# Designing a minibinder against a DUF2147 domain-containing protein

The target is a DUF2147 domain-containing protein. Its site includes a largely nonpolar loop, Ile130 to Leu135, and strands carrying Tyr111, Arg127 and Arg137.

Target sequence: MKKYLFLCLLAAHPVQSFASDQLNGTVWKTIDDETNQPRALVRFNEDKNGALSATIEKILVPSEANKCTKCEGAYQNKSLVGLTIVKNLKSSGENKYTNGSILDPKTGKTYSFNAALSPDGKKLSGRGYIGISALGRSQTWYKVK

The binder has 63 residues, forming four helices and a short tail.

Starting design: GDELFEYIDYLFKSEDDKRIFKKYIRKELKALGLDEDDVLKYFKKHPKIVKKAFELIVNASFF

Predicted complex (target, then binder):
Amino acid sequence: MKKYLFLCLLAAHPVQSFASDQLNGTVWKTIDDETNQPRALVRFNEDKNGALSATIEKILVPSEANKCTKCEGAYQNKSLVGLTIVKNLKSSGENKYTNGSILDPKTGKTYSFNAALSPDGKKLSGRGYIGISALGRSQTWYKVK
Amino acid sequence: GDELFEYIDYLFKSEDDKRIFKKYIRKELKALGLDEDDVLKYFKKHPKIVKKAFELIVNASFF
């Protein structure tokens, strides 16, 4: 009586549960830091690598700046709606986000971008900067949904 | 202390620009808790970036 033992190597790959970031799918009202007027609704999206982007869904200001006239490349003279202004933003723990970039449609320039989410998840303090963080500007965005 | 702000006076010609940038930098150092000596080292190493960053500070309007 010969026993054939087929050792099935079950590769025990850890099933990585992709917990989406709290920003994923959320919509935020942006506030101009000079005028305190709402400007846009932006939606965050998380890619497969956990990097976050934010795309303009709606313009709230009846402004002639409906297009990115100063943008370069594929965005030049394109509608602001559908424009991805934040890219590559990554969670760095404790409701903090780093390594991102932000496009300023007024100037067409891209800056480094970090953000911090308030403890209640309803405010996002974003900072666009060049070089070091001291050389930048901050805005608070408010969660819509 | 004042070495960073004396260097700002060196970088800019306009008295209004000096005043605006110093006020801005004082606010940001406090808000971000940055070390003045580290900021000064950066400004000395990258004076053109600092001047370009001033245009960001006064002209950009992020969404």

None of these binders has been made or assayed, so all structures and binding effects are predictions. Each variant is built on the best design so far and compared with it, and its substitutions carry forward only if computed binding improves.

## The aromatic side chains and the salt bridge

The first variant combines E28D, Y42F and F62H. Binder Glu28 forms a salt bridge with target Arg127, Tyr42 rests on the target's nonpolar loop, and Phe62 lies among target residues including Ile102 and Tyr111. Computed binding drops sharply. No reliable pose emerges, so contacts cannot explain the loss.

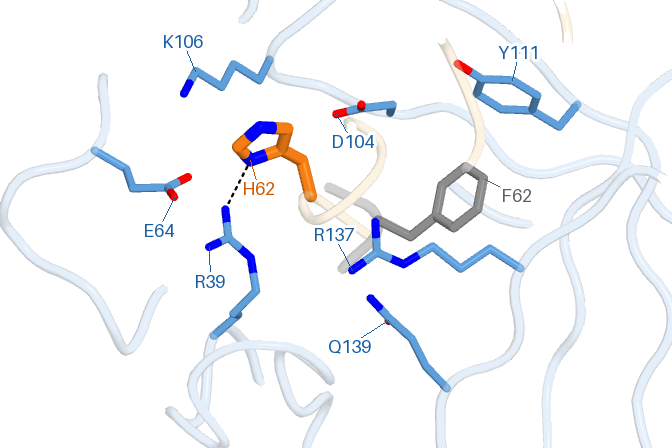
F62H, with the old side chain gray, the new one orange, and target residues including Asp104 and Tyr111 blue. The close-ups each come from a single predicted structure, whose polar contacts are dashed; only those that persist from model to model count as bonds in the text.

F43Y and I57Y alter a phenylalanine touching target Leu135 and an isoleucine whose backbone hydrogen-bonds to target Arg137. This variant is predicted to bind more weakly. Its placement is uncertain, leaving the cause open.

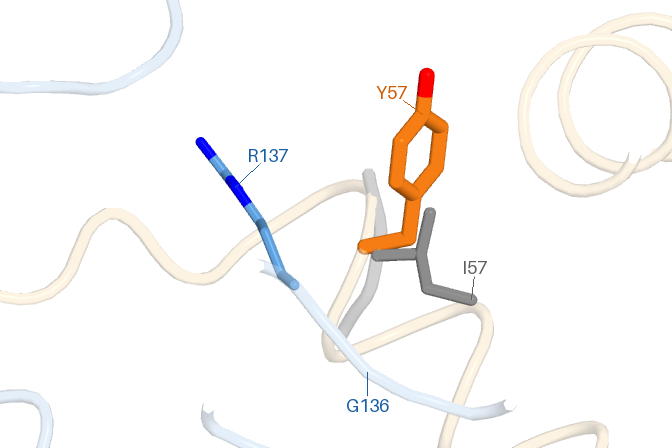
I57Y beside target Gly136 and Arg137.

Y42W and V50W enlarge two binder residues: Tyr42 contacts target Gly131, Ile132 and Leu135, while Val50 only grazes that leucine. Computed binding goes down. Two tryptophans may crowd the loop, though there is no dependable structure to show it.

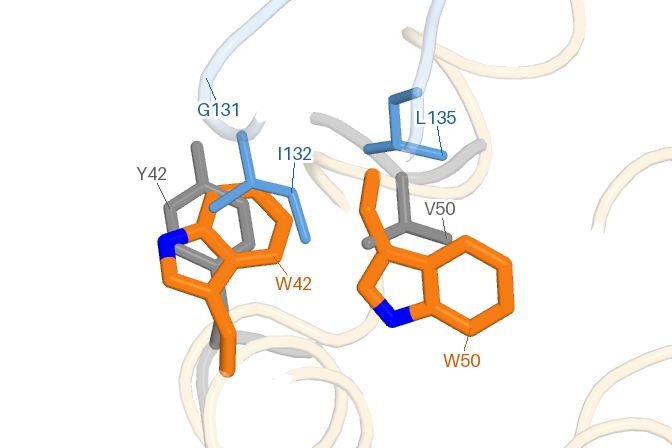
Y42W and V50W with target Gly131, Ile132 and Leu135.

Next come Y24W, F43Y and S61L. Binder Tyr24 hydrogen-bonds to the target backbone at Ala134 and Gly136, Phe43 touches target Leu135, and the Ser61 backbone bonds to target Asp104. Weaker binding is predicted. The pose is unresolved, so loss of the Tyr24 hydroxyl is only one possible cause.

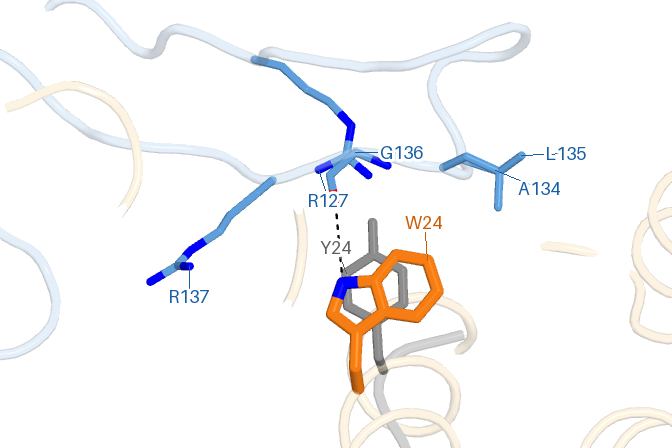
Y24W near target Arg127, Ala134 and Gly136.

Y24Q, E28M and F62Y replace that same tyrosine, the salt-bridge partner of target Arg127, and the ring against target Ile102 and Tyr111. Computed binding falls. Without a trustworthy pose, the new contacts are unknown.

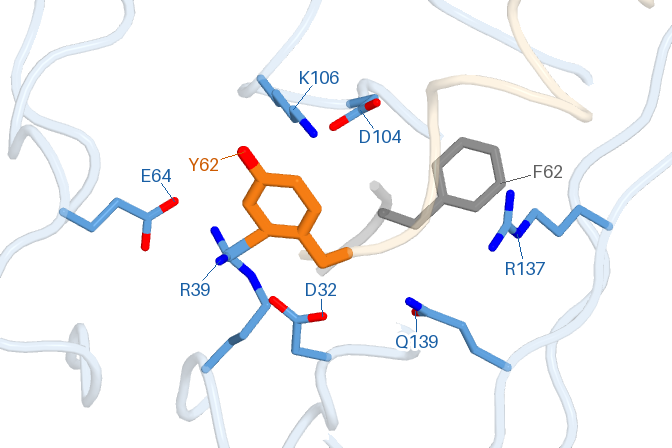
F62Y among target Arg39, Asp104, Arg137 and Gln139.

E28Q neutralizes the partner of target Arg127, while L34Y replaces a leucine resting on target Ala134. Computed binding goes up, and both substitutions are kept. Binder Gln28 hydrogen-bonds to Arg127, and Tyr34 both covers and hydrogen-bonds to target Ser133 and Ala134. Tyrosine plausibly suits these small residues because they leave backbone accessible, although neither substitution is tested alone.

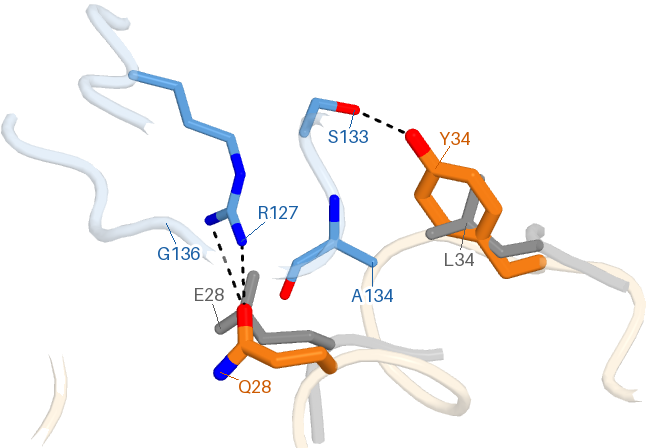
L34Y and E28Q with target Arg127, Ser133 and Ala134.

## The nonpolar loop and the edge of the strands

Y34H, F43H and L56F change the binder's contacts with target Ser133 and Ala134, with Leu135, and with Tyr111 and Ile130, respectively. The prediction is weaker binding. Binder Phe56 reaches more of the target, but His34 loses the tyrosine's hydrogen bonds, His43 makes no lasting contact, and Tyr24 loses its bonds to the target backbone. A looser hold on the loop probably outweighs the added packing.

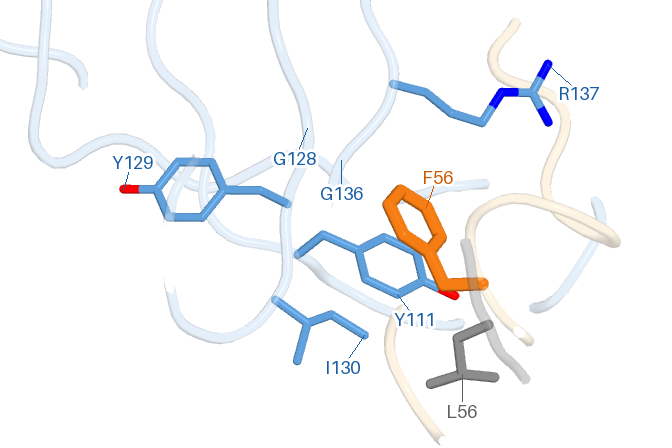
L56F with target Tyr111, Tyr129 and Ile130.

The next variant carries I25M, A31E and A60S. Binder Ile25 brushes target Leu135, Ala31 has no stable partner, and the Ala60 backbone bonds to target Arg137. It is predicted to bind more tightly and becomes the best design so far. The contacts hardly change and do not explain the gain.

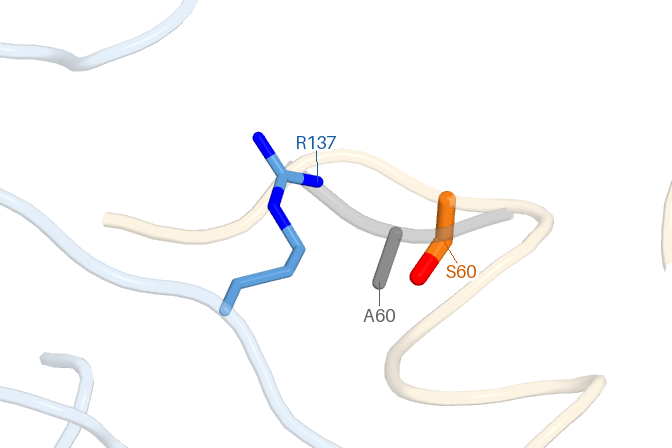
A60S beside target Arg137.

Y34V removes the ring on target Ser133 and Ala134, L56M changes a contact with target Ile130, and I57Y replaces a side chain nestled against target Tyr111, Ile130, Gly136 and Arg137. Computed binding stays about level, so none is kept. Binder Val34 loses touch with the target and Tyr57 contacts only Arg137, while Met56 adds target Tyr111 and Gly136. Gains and losses may cancel.

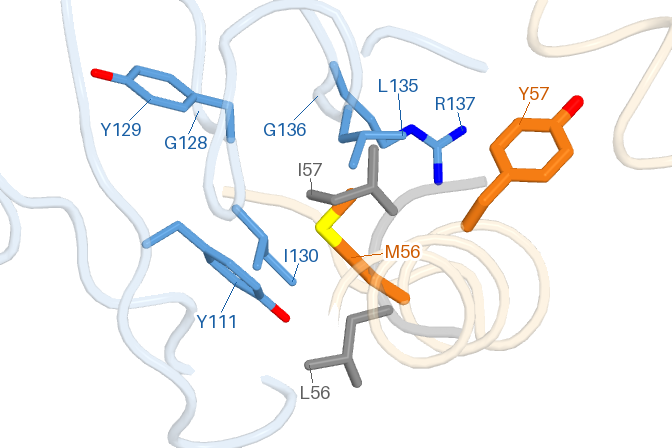
I57Y and L56M with target Tyr111, Ile130, Gly136 and Arg137.

Y42R, A53L and S60N follow. Binder Tyr42 lies on target Gly131 and Ile132, Ala53 meets target Ile130 and Leu135, and the Ser60 backbone bonds to target Arg137. Computed binding goes down steeply. The pose shifts, and although binder Asn60 hydrogen-bonds to target Asp32 and Arg137, Arg42 keeps only Ile132 and Tyr34 no longer lies against target Ser133. Added charge or bulk beside the nonpolar loop may displace the binder.

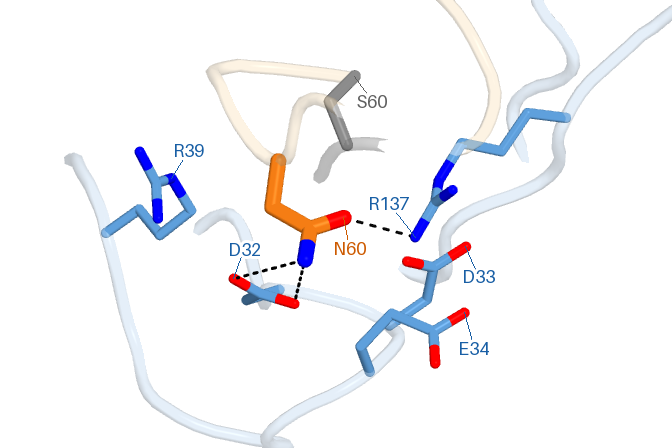
S60N near target Asp32, Glu34 and Arg137, with the old binder laid onto the new pose.

A53W, I57M and S61Y replace the alanine against target Ile130 and Leu135, the isoleucine spanning target Tyr111 and Arg137, and a serine with only glancing contacts. Much weaker binding is predicted. In a shifted pose, binder Trp53 bonds to the backbone of target Leu135 and Tyr61 to target Arg39, but Tyr24 loses its bonds to the target backbone. Both variants that enlarge binder Ala53 move the pose, suggesting limited room there without proving it.

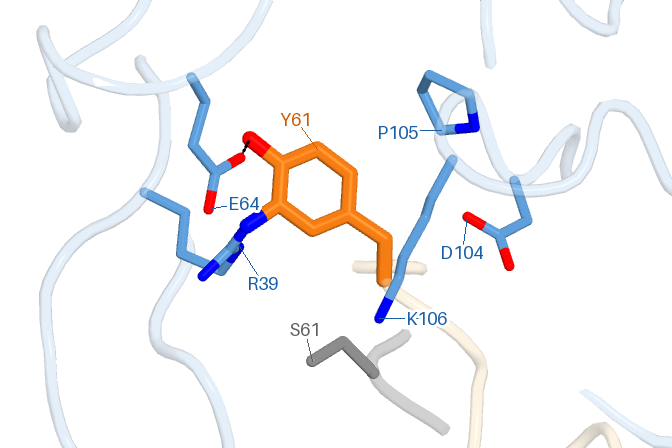
S61Y near target Arg39, Asp104 and Lys106, with the old binder laid onto the new pose.

## The tail and helix 4

F63I alone replaces the binder's last residue, which contacts target Ile102, Gln139 and Trp141. Computed binding is essentially unchanged, and Phe63 stays. Ile63 merely skims target Asp104 and Arg137, so the ring's packing seems dispensable.

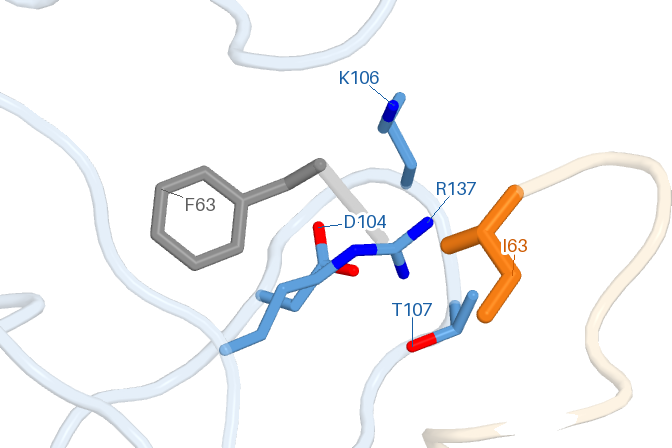
F63I near target Asp104 and Arg137, with the old binder laid onto the new pose.

I57Y now appears by itself, at the isoleucine touching target Tyr111, Ile130, Gly136 and Arg137. The variant is predicted to bind more weakly. Tyrosine retains only Arg137, which suggests that its flat ring fills this space less well than the branched isoleucine.

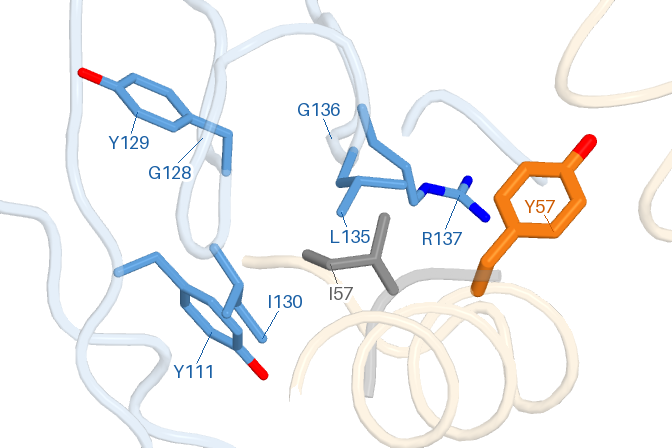
I57Y with target Tyr111, Ile130, Gly136 and Arg137.

K52E, L56M and I57Y come together next. Binder Lys52 grazes target Ile130, Leu56 rests against it, and Ile57 has the contacts just described. Computed binding rises, and all three carry forward. Binder Glu52 lies on Ile130, Met56 covers target Tyr111 and Gly136, and Tyr57 meets target Arg137 through packing and a backbone hydrogen bond. The tail also gains hydrogen bonds to target Lys106 and Arg39.

Flexible methionine may fill the space that Ile57 vacates, which would explain why I57Y fares differently alone. The earlier variant with this pair lacks K52E and gives up Tyr34, and either difference could account for its level result.

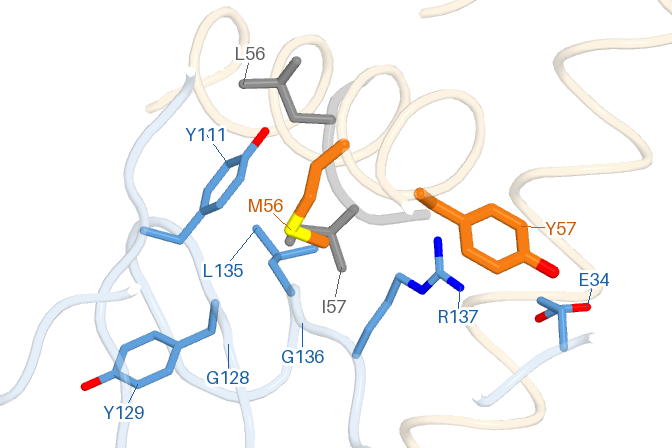
I57Y and L56M with target Tyr111, Gly136 and Arg137.

## The amino terminus and helix 1

G1S changes the binder's first residue, which has no persistent target contact. Computed binding holds steady, and glycine is retained. Serine finds no partner either, probably because it lies too far away.

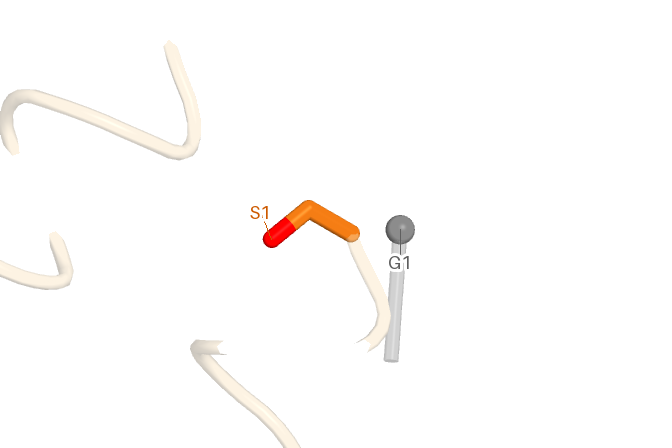
G1S, with no target residue close enough to draw.

F5Y adds a hydroxyl to a binder ring that also sits off the interface. Little change in binding is predicted, so Phe5 remains. The tyrosine likewise makes no lasting target contact.

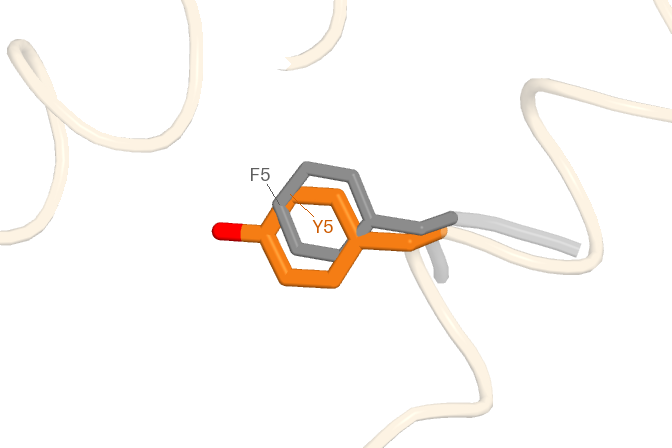
F5Y, with no target residue within drawing range.

## Around target Leu135 and Arg137

V50A trims a binder side chain that lightly touches target Leu135. Tighter binding is predicted, making this the best design so far. Ala50 itself has no stable target contact, but binder Met25 and Ile49 now press against Leu135, while a few contacts elsewhere lapse. The smaller residue may let its neighbors close around the leucine, consistent with the predicted loss in the variant containing V50W.

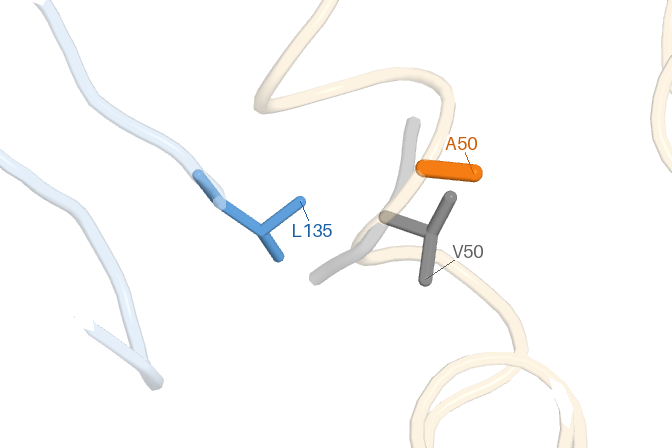
V50A beside target Leu135.

M56L, N59E and F62L change a methionine on target Tyr111, Leu135 and Gly136, an asparagine whose backbone bonds to target Lys106, and a ring now on target Arg39. Computed binding falls sharply. Both leucines find contacts, but binder Glu59 loses the Lys106 bond, Ile49 and Ala53 leave Leu135, and Tyr24 loses its bond to Gly136. Disturbed packing around the loop may be responsible.

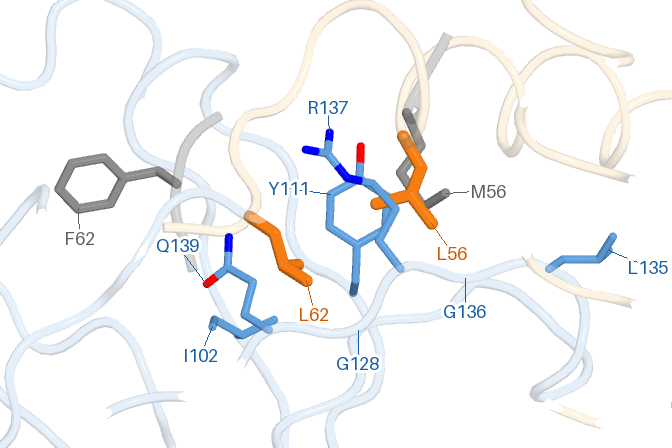
M56L and F62L with target Tyr111, Gly128, Gly136 and Arg137.

Y34L, M56F and S60A replace the tyrosine on target Ile132 and Ala134, the same methionine, and a serine that bonds to target Arg137 through both backbone and side chain. This variant is predicted to bind far more weakly. Binder Phe56 packs broadly, but Leu34 keeps only Ala134, Ala60 lacks the side-chain bond, and Tyr24 again loses its bond to target Gly136. Any of these losses could contribute.

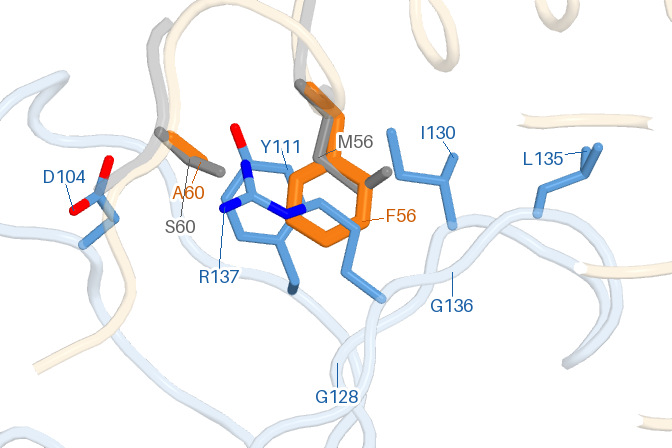
M56F and S60A with target Asp104, Tyr111 and Arg137.

## The whole interface

The best design overall is the V50A variant, which also carries I25M, E28Q, A31E, L34Y, K52E, L56M, I57Y and A60S. It is predicted to bind far more tightly than the starting design, with a confidently modelled interface.

Final design: GDELFEYIDYLFKSEDDKRIFKKYMRKQLKELGYDEDDVLKYFKKHPKIAKEAFEMYVNSSFF

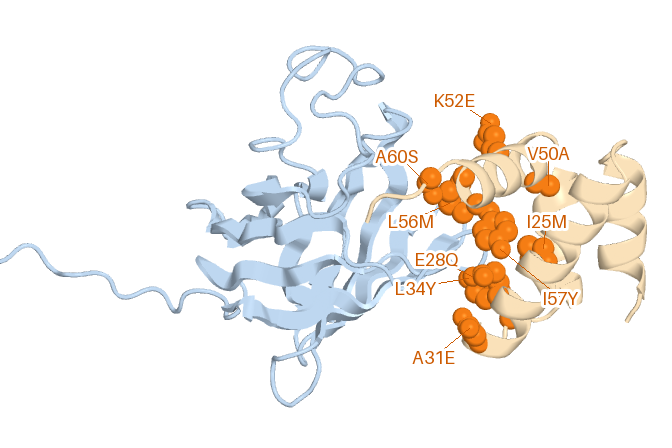
The final complex, with the target pale blue, the binder pale orange, and side chains that differ from the start as orange spheres.

The predictions favor a nonpolar cradle for target Leu135, built from binder Met25, Tyr42, Phe43, Ile49, Ala53 and Met56, with a small residue at position 50. They favor tyrosine at binder position 34 against the loop, and flexible methionine at 56 against target Tyr111 when position 57 is tyrosine. Polar anchors surround this packing: binder Tyr24 bonds to the backbone of target Gly136, Gln28 to target Arg127, and Ser60 to target Arg137. In the binder's tail, position 63 tolerates isoleucine, whereas every variant replacing Phe62 has weaker computed binding.

The predictions disfavor bulk at binder positions 50 and 53, more polar replacements at 42 and 43, and phenylalanine at 56, though these warnings come mostly from combined substitutions. They also disfavor gaining new contacts at the cost of the bond between binder Tyr24 and target Gly136.